Q: The target is a DUF7673 domain-containing protein from Hyphomicrobiales.

Target sequence: MSAALFPSGVEAYGALARLLDVAITDTGQGRRCANFVLAWWNAGQNGGFDLSDLWNVDDRLTSDMTTVFAYVARTPGGTYPVDYRDEIERVIALHRPAAEAA

Starting nanobody sequence: QVQLVESGGGLVQAGGSLRLSCVVSGSVSRVVAMGWYRQAPGKQRELVAAILPRDALEYVDSVKGRFTISKDNAKKTVYLQMNSLKPEDTADYFCNLQQMNGRFQSVWGQGTQVTVSS

Predicted structure:
């Protein structure tokens, strides 16, 4: 599956869900998927996304990141993944323990 | 656990109409998308129409103005009303449900064939 130039909301919701499924794992790829999602969610609290992380995840995850990125870039007025808040809070708890404790 | 059963397909003349139904059964969790996809022989499955959170609707450009997606939450059913059908609409039509229950789950129905003759 390749990233769409103009991904639909359905494609983006699915791509984000697959990224979150990996992000909730305590693995290197999990941390890199978390870095991507949390930079979108709140980079000020959770840090940004280092593009070199794209070299260290499976191609399917790179494709999903590209889909989400294109969707966010092309959504007028911007958007945040509020429908996945519960999942994102679990990701923060796993990969940002100091931020959660604060 | 969650099952989707499509119905309503068949053979119809160009310009005609069909209404597809997708009945959802089993333990449904937090639904983040429901939609209809189609696949013609030798082609990739493509999105036709979807209902997203807060009832946002999406349609592929080729069906806008002709197809309408809707839902009936009491009947756990999603519909696709297809009007002004064209031979290019011929495909297997699949219902899809995306939900979160601790983890992401994408569930597909078996499909229902729509054949539009010229």
């Amino acid at each position: 599956m390749s990233a769409a130039l103009f991904p639909s909301g359905v494609e983006a919701y699915g791509a984000l869900a697959r990224l979150l499924d990996v992000a909730i794992t305590d693995t290197g790829q999990g941390r890199r998927c978390a870095n991507f999602v949390l930079a979108w969610w709140n980079a000020g609290q959770n840090g940004g996304f280092d593009l070199s992380d794209l070299w260290n995840v499976d191609d399917r995850l790179t494709s999903d990141m590209t889909t989400v990125f294109a969707y966010v870039a092309r959504t007028p007025g911007g958007t945040y993944p509020v429908d996945y808040r519960d999942e994102i809070e679990r990701v923060i708890a796993l990969h940002r323990p100091a931020a959660e404790a604060a | 656990q969650v099952q989707l059963v499509e119905s309503g397909g068949g053979l119809v003349q160009a310009g005609g109409s069909l209404r597809l139904s997708c009945v959802v059964s089993g333990s449904v969790s937090r639904v983040v998308a429901m939609g209809w996809y189609r696949q013609a022989p030798g082609k990739q499955r493509e999105l036709v129409a979807a209902i997203l959170p807060r009832d946002a609707l999406e349609y592929v450009d080729s069906v806008k103005g002709r197809f309408t997606i809707s839902k009936d939450n009491a009947k756990k059913t999603v519909y696709l009303q297809m009007n002004s059908l064209k031979p290019e609409d011929t495909a297997d039509y699949f219902c899809n449900l995306q939900q979160m229950n601790g983890r992401f789950q994408s569930v597909w129905g078996q499909g229902t064939q729509v054949t539009v003759s010229s």

A: All structures and binding outcomes here are computed predictions, with no experiment behind them.

Q: Numbering each chain sequentially, how does R54S alter the way the binder recognises the target?

A: Predicted recognition worsens, so the starting design remains the incumbent. Arg54, in the binder's CDR2, forms a salt bridge with target Asp83. Serine still hydrogen-bonds to that aspartate, which suggests the positive charge is what is missed.

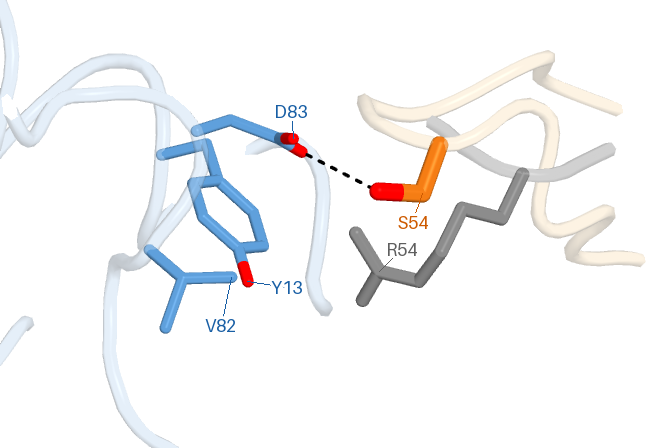
R54S beside target Tyr13, Val82 and Asp83, with the old side chain gray, the new one orange and target residues blue. Each close-up shows one of several predicted models, with close polar atoms joined by dashes; the text follows the consensus of the predictions, so the two can differ.

Q: Is the P53D mutant worth synthesizing if my goal is tighter binding?

A: No, it is predicted to bind worse. Pro53 in CDR2 rests against target Tyr13 and Asp83. Aspartate loses the tyrosine contact and brings a negative charge close to Asp83, where repulsion is likely.

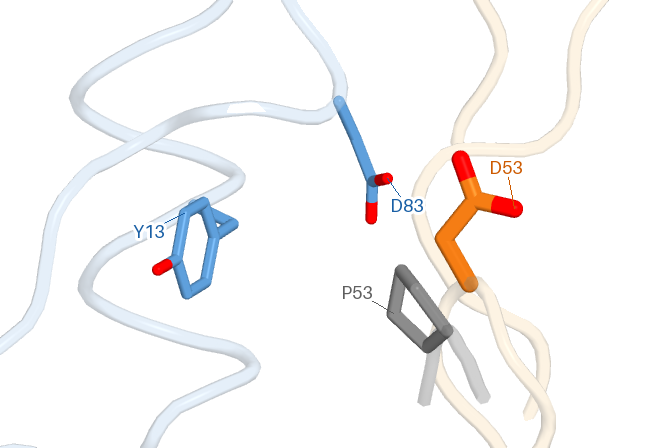
P53D beside target Tyr13 and Asp83.

Q: Is E58N deleterious to binding?

A: Yes, severely so in the prediction. Glu58 in CDR2 lies against target Ser8 and Gly9 and hydrogen-bonds to the backbone of Gly9 and Val10. Shorter, uncharged asparagine may be unable to reproduce that grip, but the mutant has no reliable modelled position to inspect.

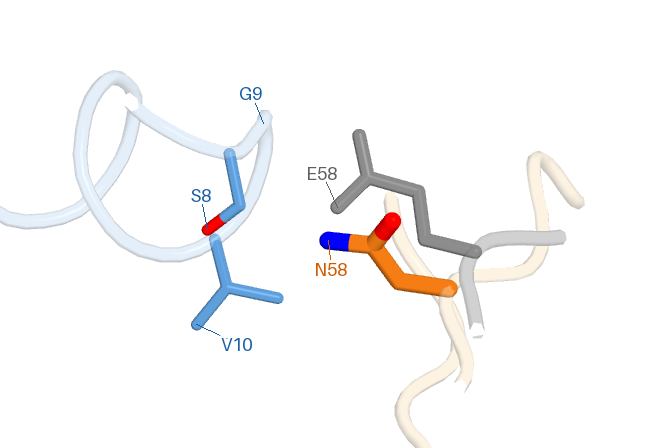
E58N beside target Ser8, Gly9 and Val10.

Q: Before I put R30Y on the order sheet, does it hurt binding?

A: No, it is predicted to be essentially neutral, and the incumbent stays. Arg30 in CDR1 forms a salt bridge with target Glu87 and a hydrogen bond to the Asp83 backbone. Tyrosine instead leans on target Asp83 and Tyr84. Binder Val32 gains target Tyr13 and Ala17, while binder Met100 trades Tyr84 and Glu87 for Ala17. The new packing may offset the lost polar bonds.

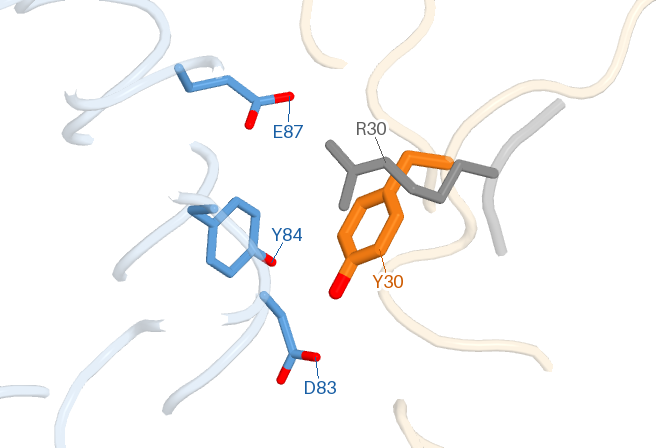
R30Y beside target Asp83, Tyr84 and Glu87.

Q: How does F104Y alter recognition?

A: Predicted recognition improves, making this mutant the incumbent. Phe104 in CDR3 covers Gly14, Ala17 and Arg18 on a target helix, and its backbone hydrogen-bonds to target Asp21. Tyrosine gives up Gly14 but keeps the rest, adding a hydrogen bond to Arg18 and packing against Asp21. Its hydroxyl plausibly suits this charged patch. Binder Arg30, Val32 and Met100 also gain contact with target Tyr84, Tyr13 and Ala17, respectively.

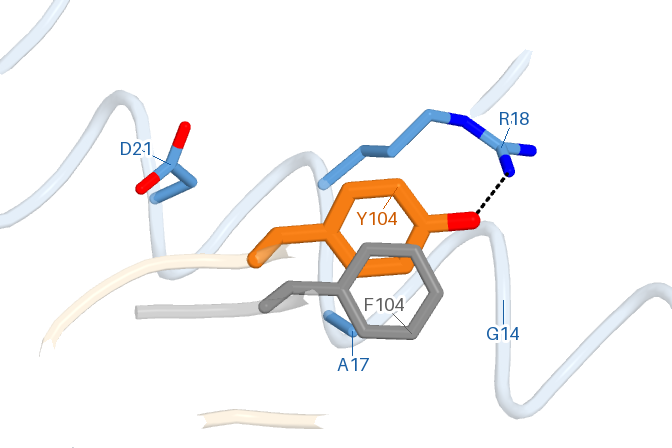
F104Y beside target Gly14, Ala17, Arg18 and Asp21.

Q: Is Y104Q worth making for tighter binding?

A: No, expect weaker binding. Glutamine holds none of the tyrosine's contacts with target Ala17, Arg18 and Asp21, perhaps because a flexible polar chain cannot replace a flat ring. New contacts elsewhere, including binder Met100 with target Leu20 and the binder's Asn101 backbone with Asp21, do not compensate.

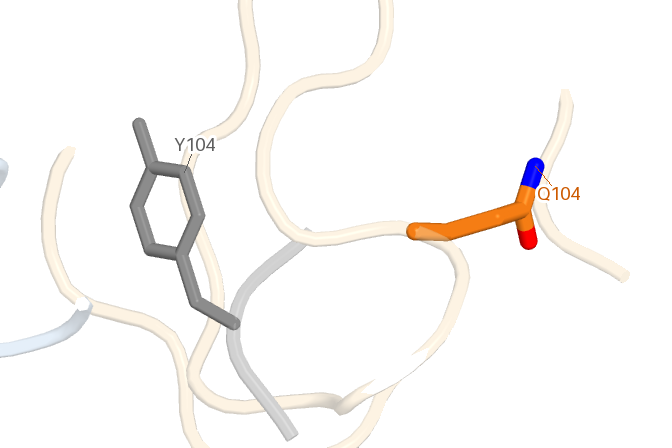
Y104Q, with the old binder laid onto the new pose.

Q: Is G102W deleterious?

A: No, it is neutral in the prediction and is not kept. Gly102 in CDR3 has no stable contact with the target, and even bulky tryptophan only grazes target Asp21 and Ile24.

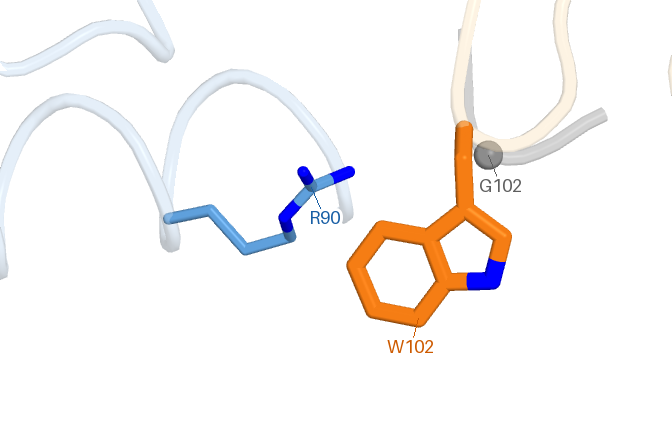
G102W with target Arg90.

Q: Before I order L52S, does it hurt binding?

A: Yes, predicted binding suffers badly. Leu52 in CDR2 sits against target Gly9 and Val10, whereas serine makes no lasting contact. Binder Leu47 also loses target Val10, binder Pro53 loses Tyr13 and binder Arg30 loses Tyr84. Removing this hydrophobic side chain seems to loosen the wider interface, despite a new hydrogen bond from binder Glu58 to target Ser8.

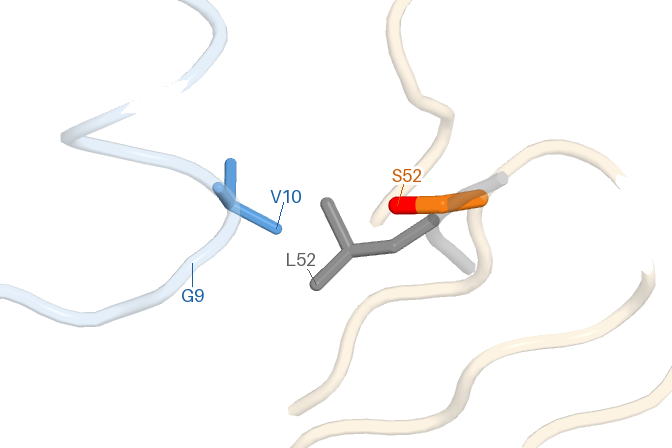
L52S beside target Gly9 and Val10.

Q: What does V32L do to recognition?

A: Predicted recognition is about unchanged, so valine stays. Val32 in CDR1 touches target Tyr13, Ala17 and Tyr84. Leucine keeps only Tyr84, which binder Arg30 now loses. Gains between binder Leu52 and target Tyr13, and between binder Tyr104 and target Gly14, may balance that.

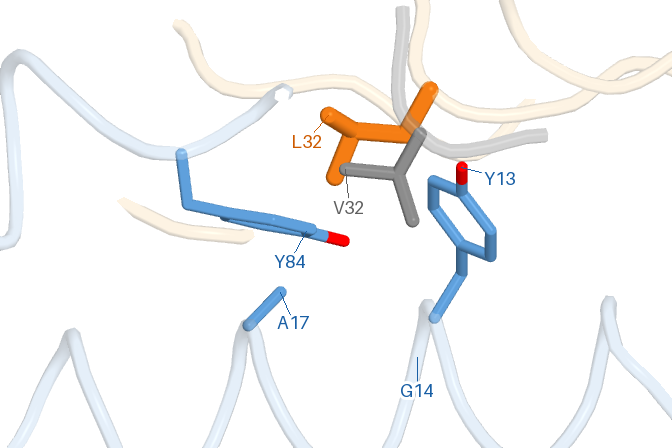
V32L beside target Tyr13, Gly14, Ala17 and Tyr84.

Q: Is E58K worth synthesizing?

A: No, it is predicted to bind far worse, and it cannot be placed reliably on the target. The binder's glutamate can accept hydrogen bonds from the backbone NH groups of target Gly9 and Val10, which lysine's charged amine cannot. Together with E58N, this suggests a need for a carboxylate with enough reach.

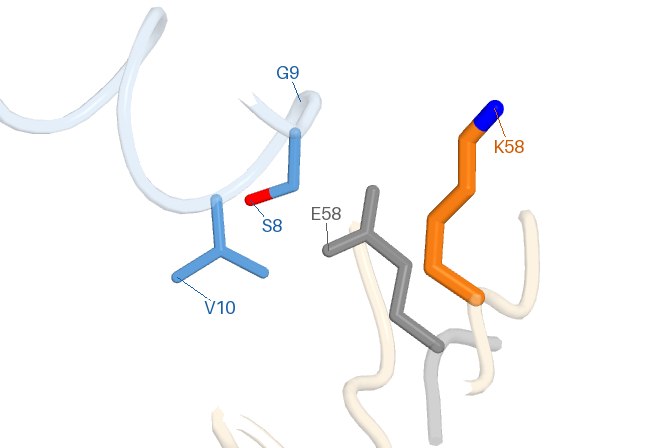
E58K beside target Ser8, Gly9 and Val10.

Q: Is A33N deleterious to binding?

A: No, its computed effect is neutral, and the incumbent stands. Ala33 in CDR1 rests on target Val10, while asparagine only brushes Val10 and Gly14. The alanine contact appears to matter little.

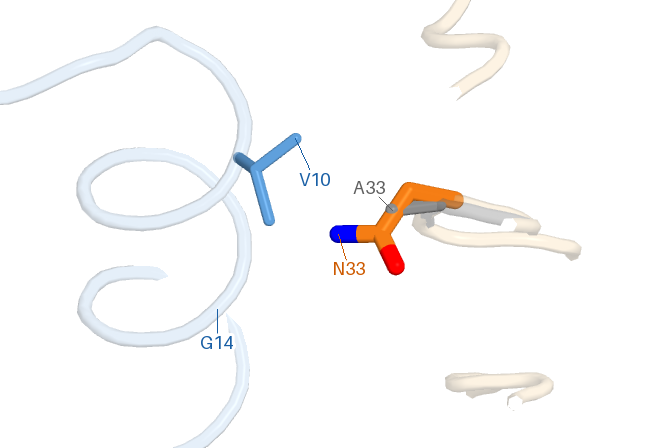
A33N beside target Val10 and Gly14.

Q: Before Y104H goes on the order sheet, does it hurt binding?

A: No, predicted binding is essentially the same, though tyrosine is retained. Histidine keeps target Ala17 and the backbone hydrogen bond to Asp21, but loses Arg18 and the other contacts that arrived with F104Y. Since glutamine fares worse, a ring may matter more than the hydrogen bond to Arg18.

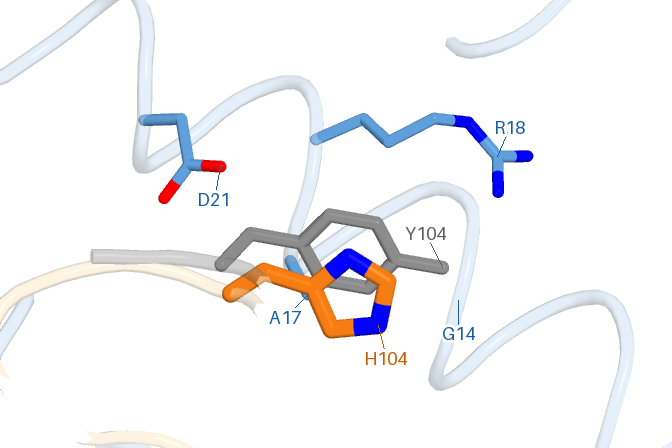
Y104H beside target Gly14, Ala17, Arg18 and Asp21.

Q: How do A33G and Q98K together alter recognition?

A: Recognition is predicted to improve, and the double mutant becomes the incumbent. In CDR1, glycine drops Ala33's contact with target Val10. In CDR3, Gln98 only skims target Val10, Gly14 and Arg18, whereas lysine settles against Val10. Binder Val32 and Pro53 lose target Tyr13, and binder Arg30 loses Tyr84. These contacts do not readily explain the gain, and neither mutation can be credited alone.

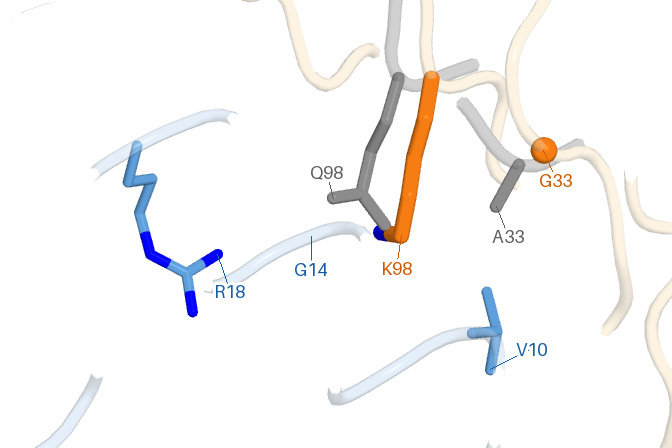
Q98K and A33G beside target Val10, Gly14 and Arg18.

Q: Is L52F worth synthesizing for tighter binding?

A: No, expect much weaker binding. No dependable bound arrangement emerges, so the cause is uncertain, but a rigid ring may be too bulky where leucine fits against target Gly9 and Val10. With serine also faring badly, both shape and hydrophobicity seem to count.

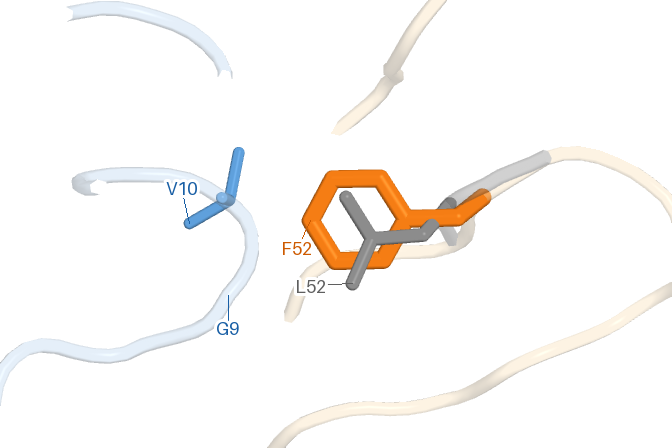
L52F laid onto the earlier design's pose, beside target Gly9 and Val10.

Q: Is the reversal Y104F deleterious?

A: No, it is predicted to be neutral, and tyrosine stays. Both rings lie on target Ala17 and Arg18, with the backbone bonded to Asp21. Phenylalanine adds target Gly14, as does binder Lys98, while binder Leu52 and Pro53 pick up Tyr13. In this incumbent, Tyr104 lacks its hydrogen bond to Arg18, although histidine manages without it too. Tyrosine's earlier advantage apparently depends on the surrounding sequence.

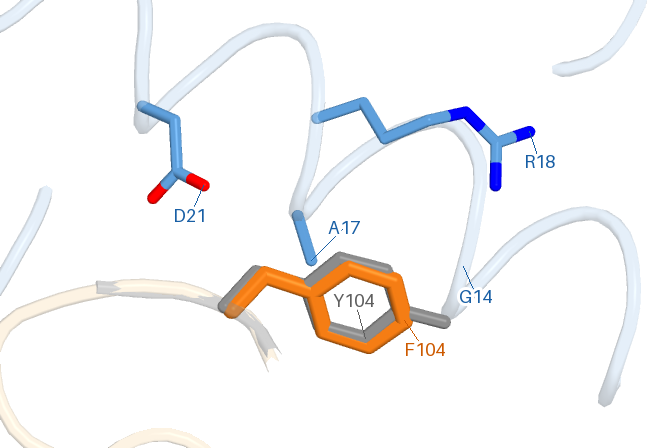
Y104F beside target Gly14, Ala17, Arg18 and Asp21.

Q: Before I order R30K, does it hurt binding?

A: No, it is predicted to help, and it joins the incumbent. Lysine preserves arginine's salt bridge with target Glu87 and hydrogen bond to the Asp83 backbone, while also nestling against Tyr84 and Glu87. Combining charge with packing may be the advantage, since tyrosine here offers only packing. Binder Val32, Met100 and Tyr104 gain target Tyr13, Ala17 and Gly14, respectively, though binder Lys98 loses Val10.

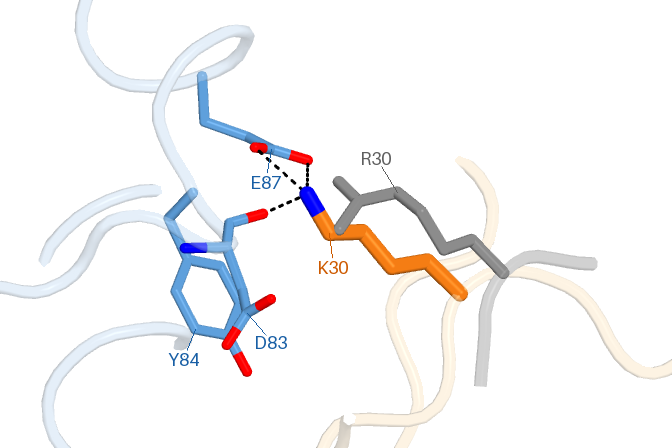
R30K beside target Asp83, Tyr84 and Glu87.

Q: Which design is best overall?

A: The one carrying R30K, A33G, Q98K and F104Y. It is predicted to bind far better than the starting design, and its interface is modelled with confidence.

Final sequence: QVQLVESGGGLVQAGGSLRLSCVVSGSVSKVVGMGWYRQAPGKQRELVAAILPRDALEYVDSVKGRFTISKDNAKKTVYLQMNSLKPEDTADYFCNLKQMNGRYQSVWGQGTQVTVSS

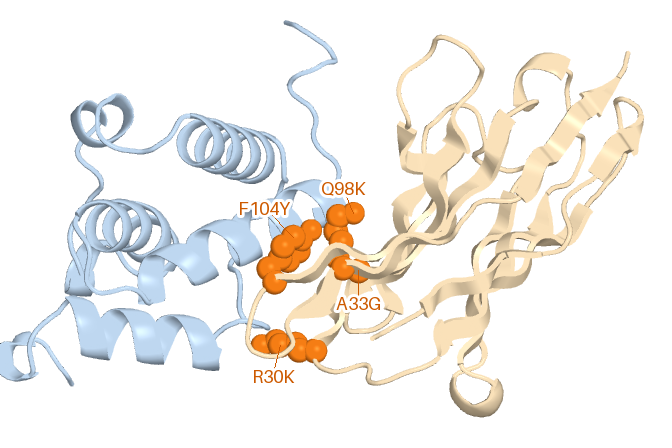
The whole final complex, with the target pale blue, the binder pale orange and side chains that differ from the start as orange spheres.

Q: What does this target want from a binder?

A: The predictions most strongly favor keeping binder Glu58 and Leu52 at target Gly9 and Val10: a carboxylate for the backbone and a medium-sized aliphatic side chain for packing. Binder Leu47 and Ala50 also touch Val10, but no mutant tests them.

At the target's acidic Asp83 and Glu87, the predictions favor positive partners, Arg54 and Lys30, with uncharged Pro53 alongside. Against the target helix from Gly14 to Asp21, they favor an aromatic ring at binder position 104, where tyrosine is matched but never beaten. Binder Gly33 and Lys98 are supported only as a pair, and the larger side chains tried at binder positions 32, 33 and 102 bring no predicted gain.

The predictions argue against asparagine or lysine at binder position 58, serine or phenylalanine at 52, an acid at 53, losing the charge at 54, and losing the ring at 104.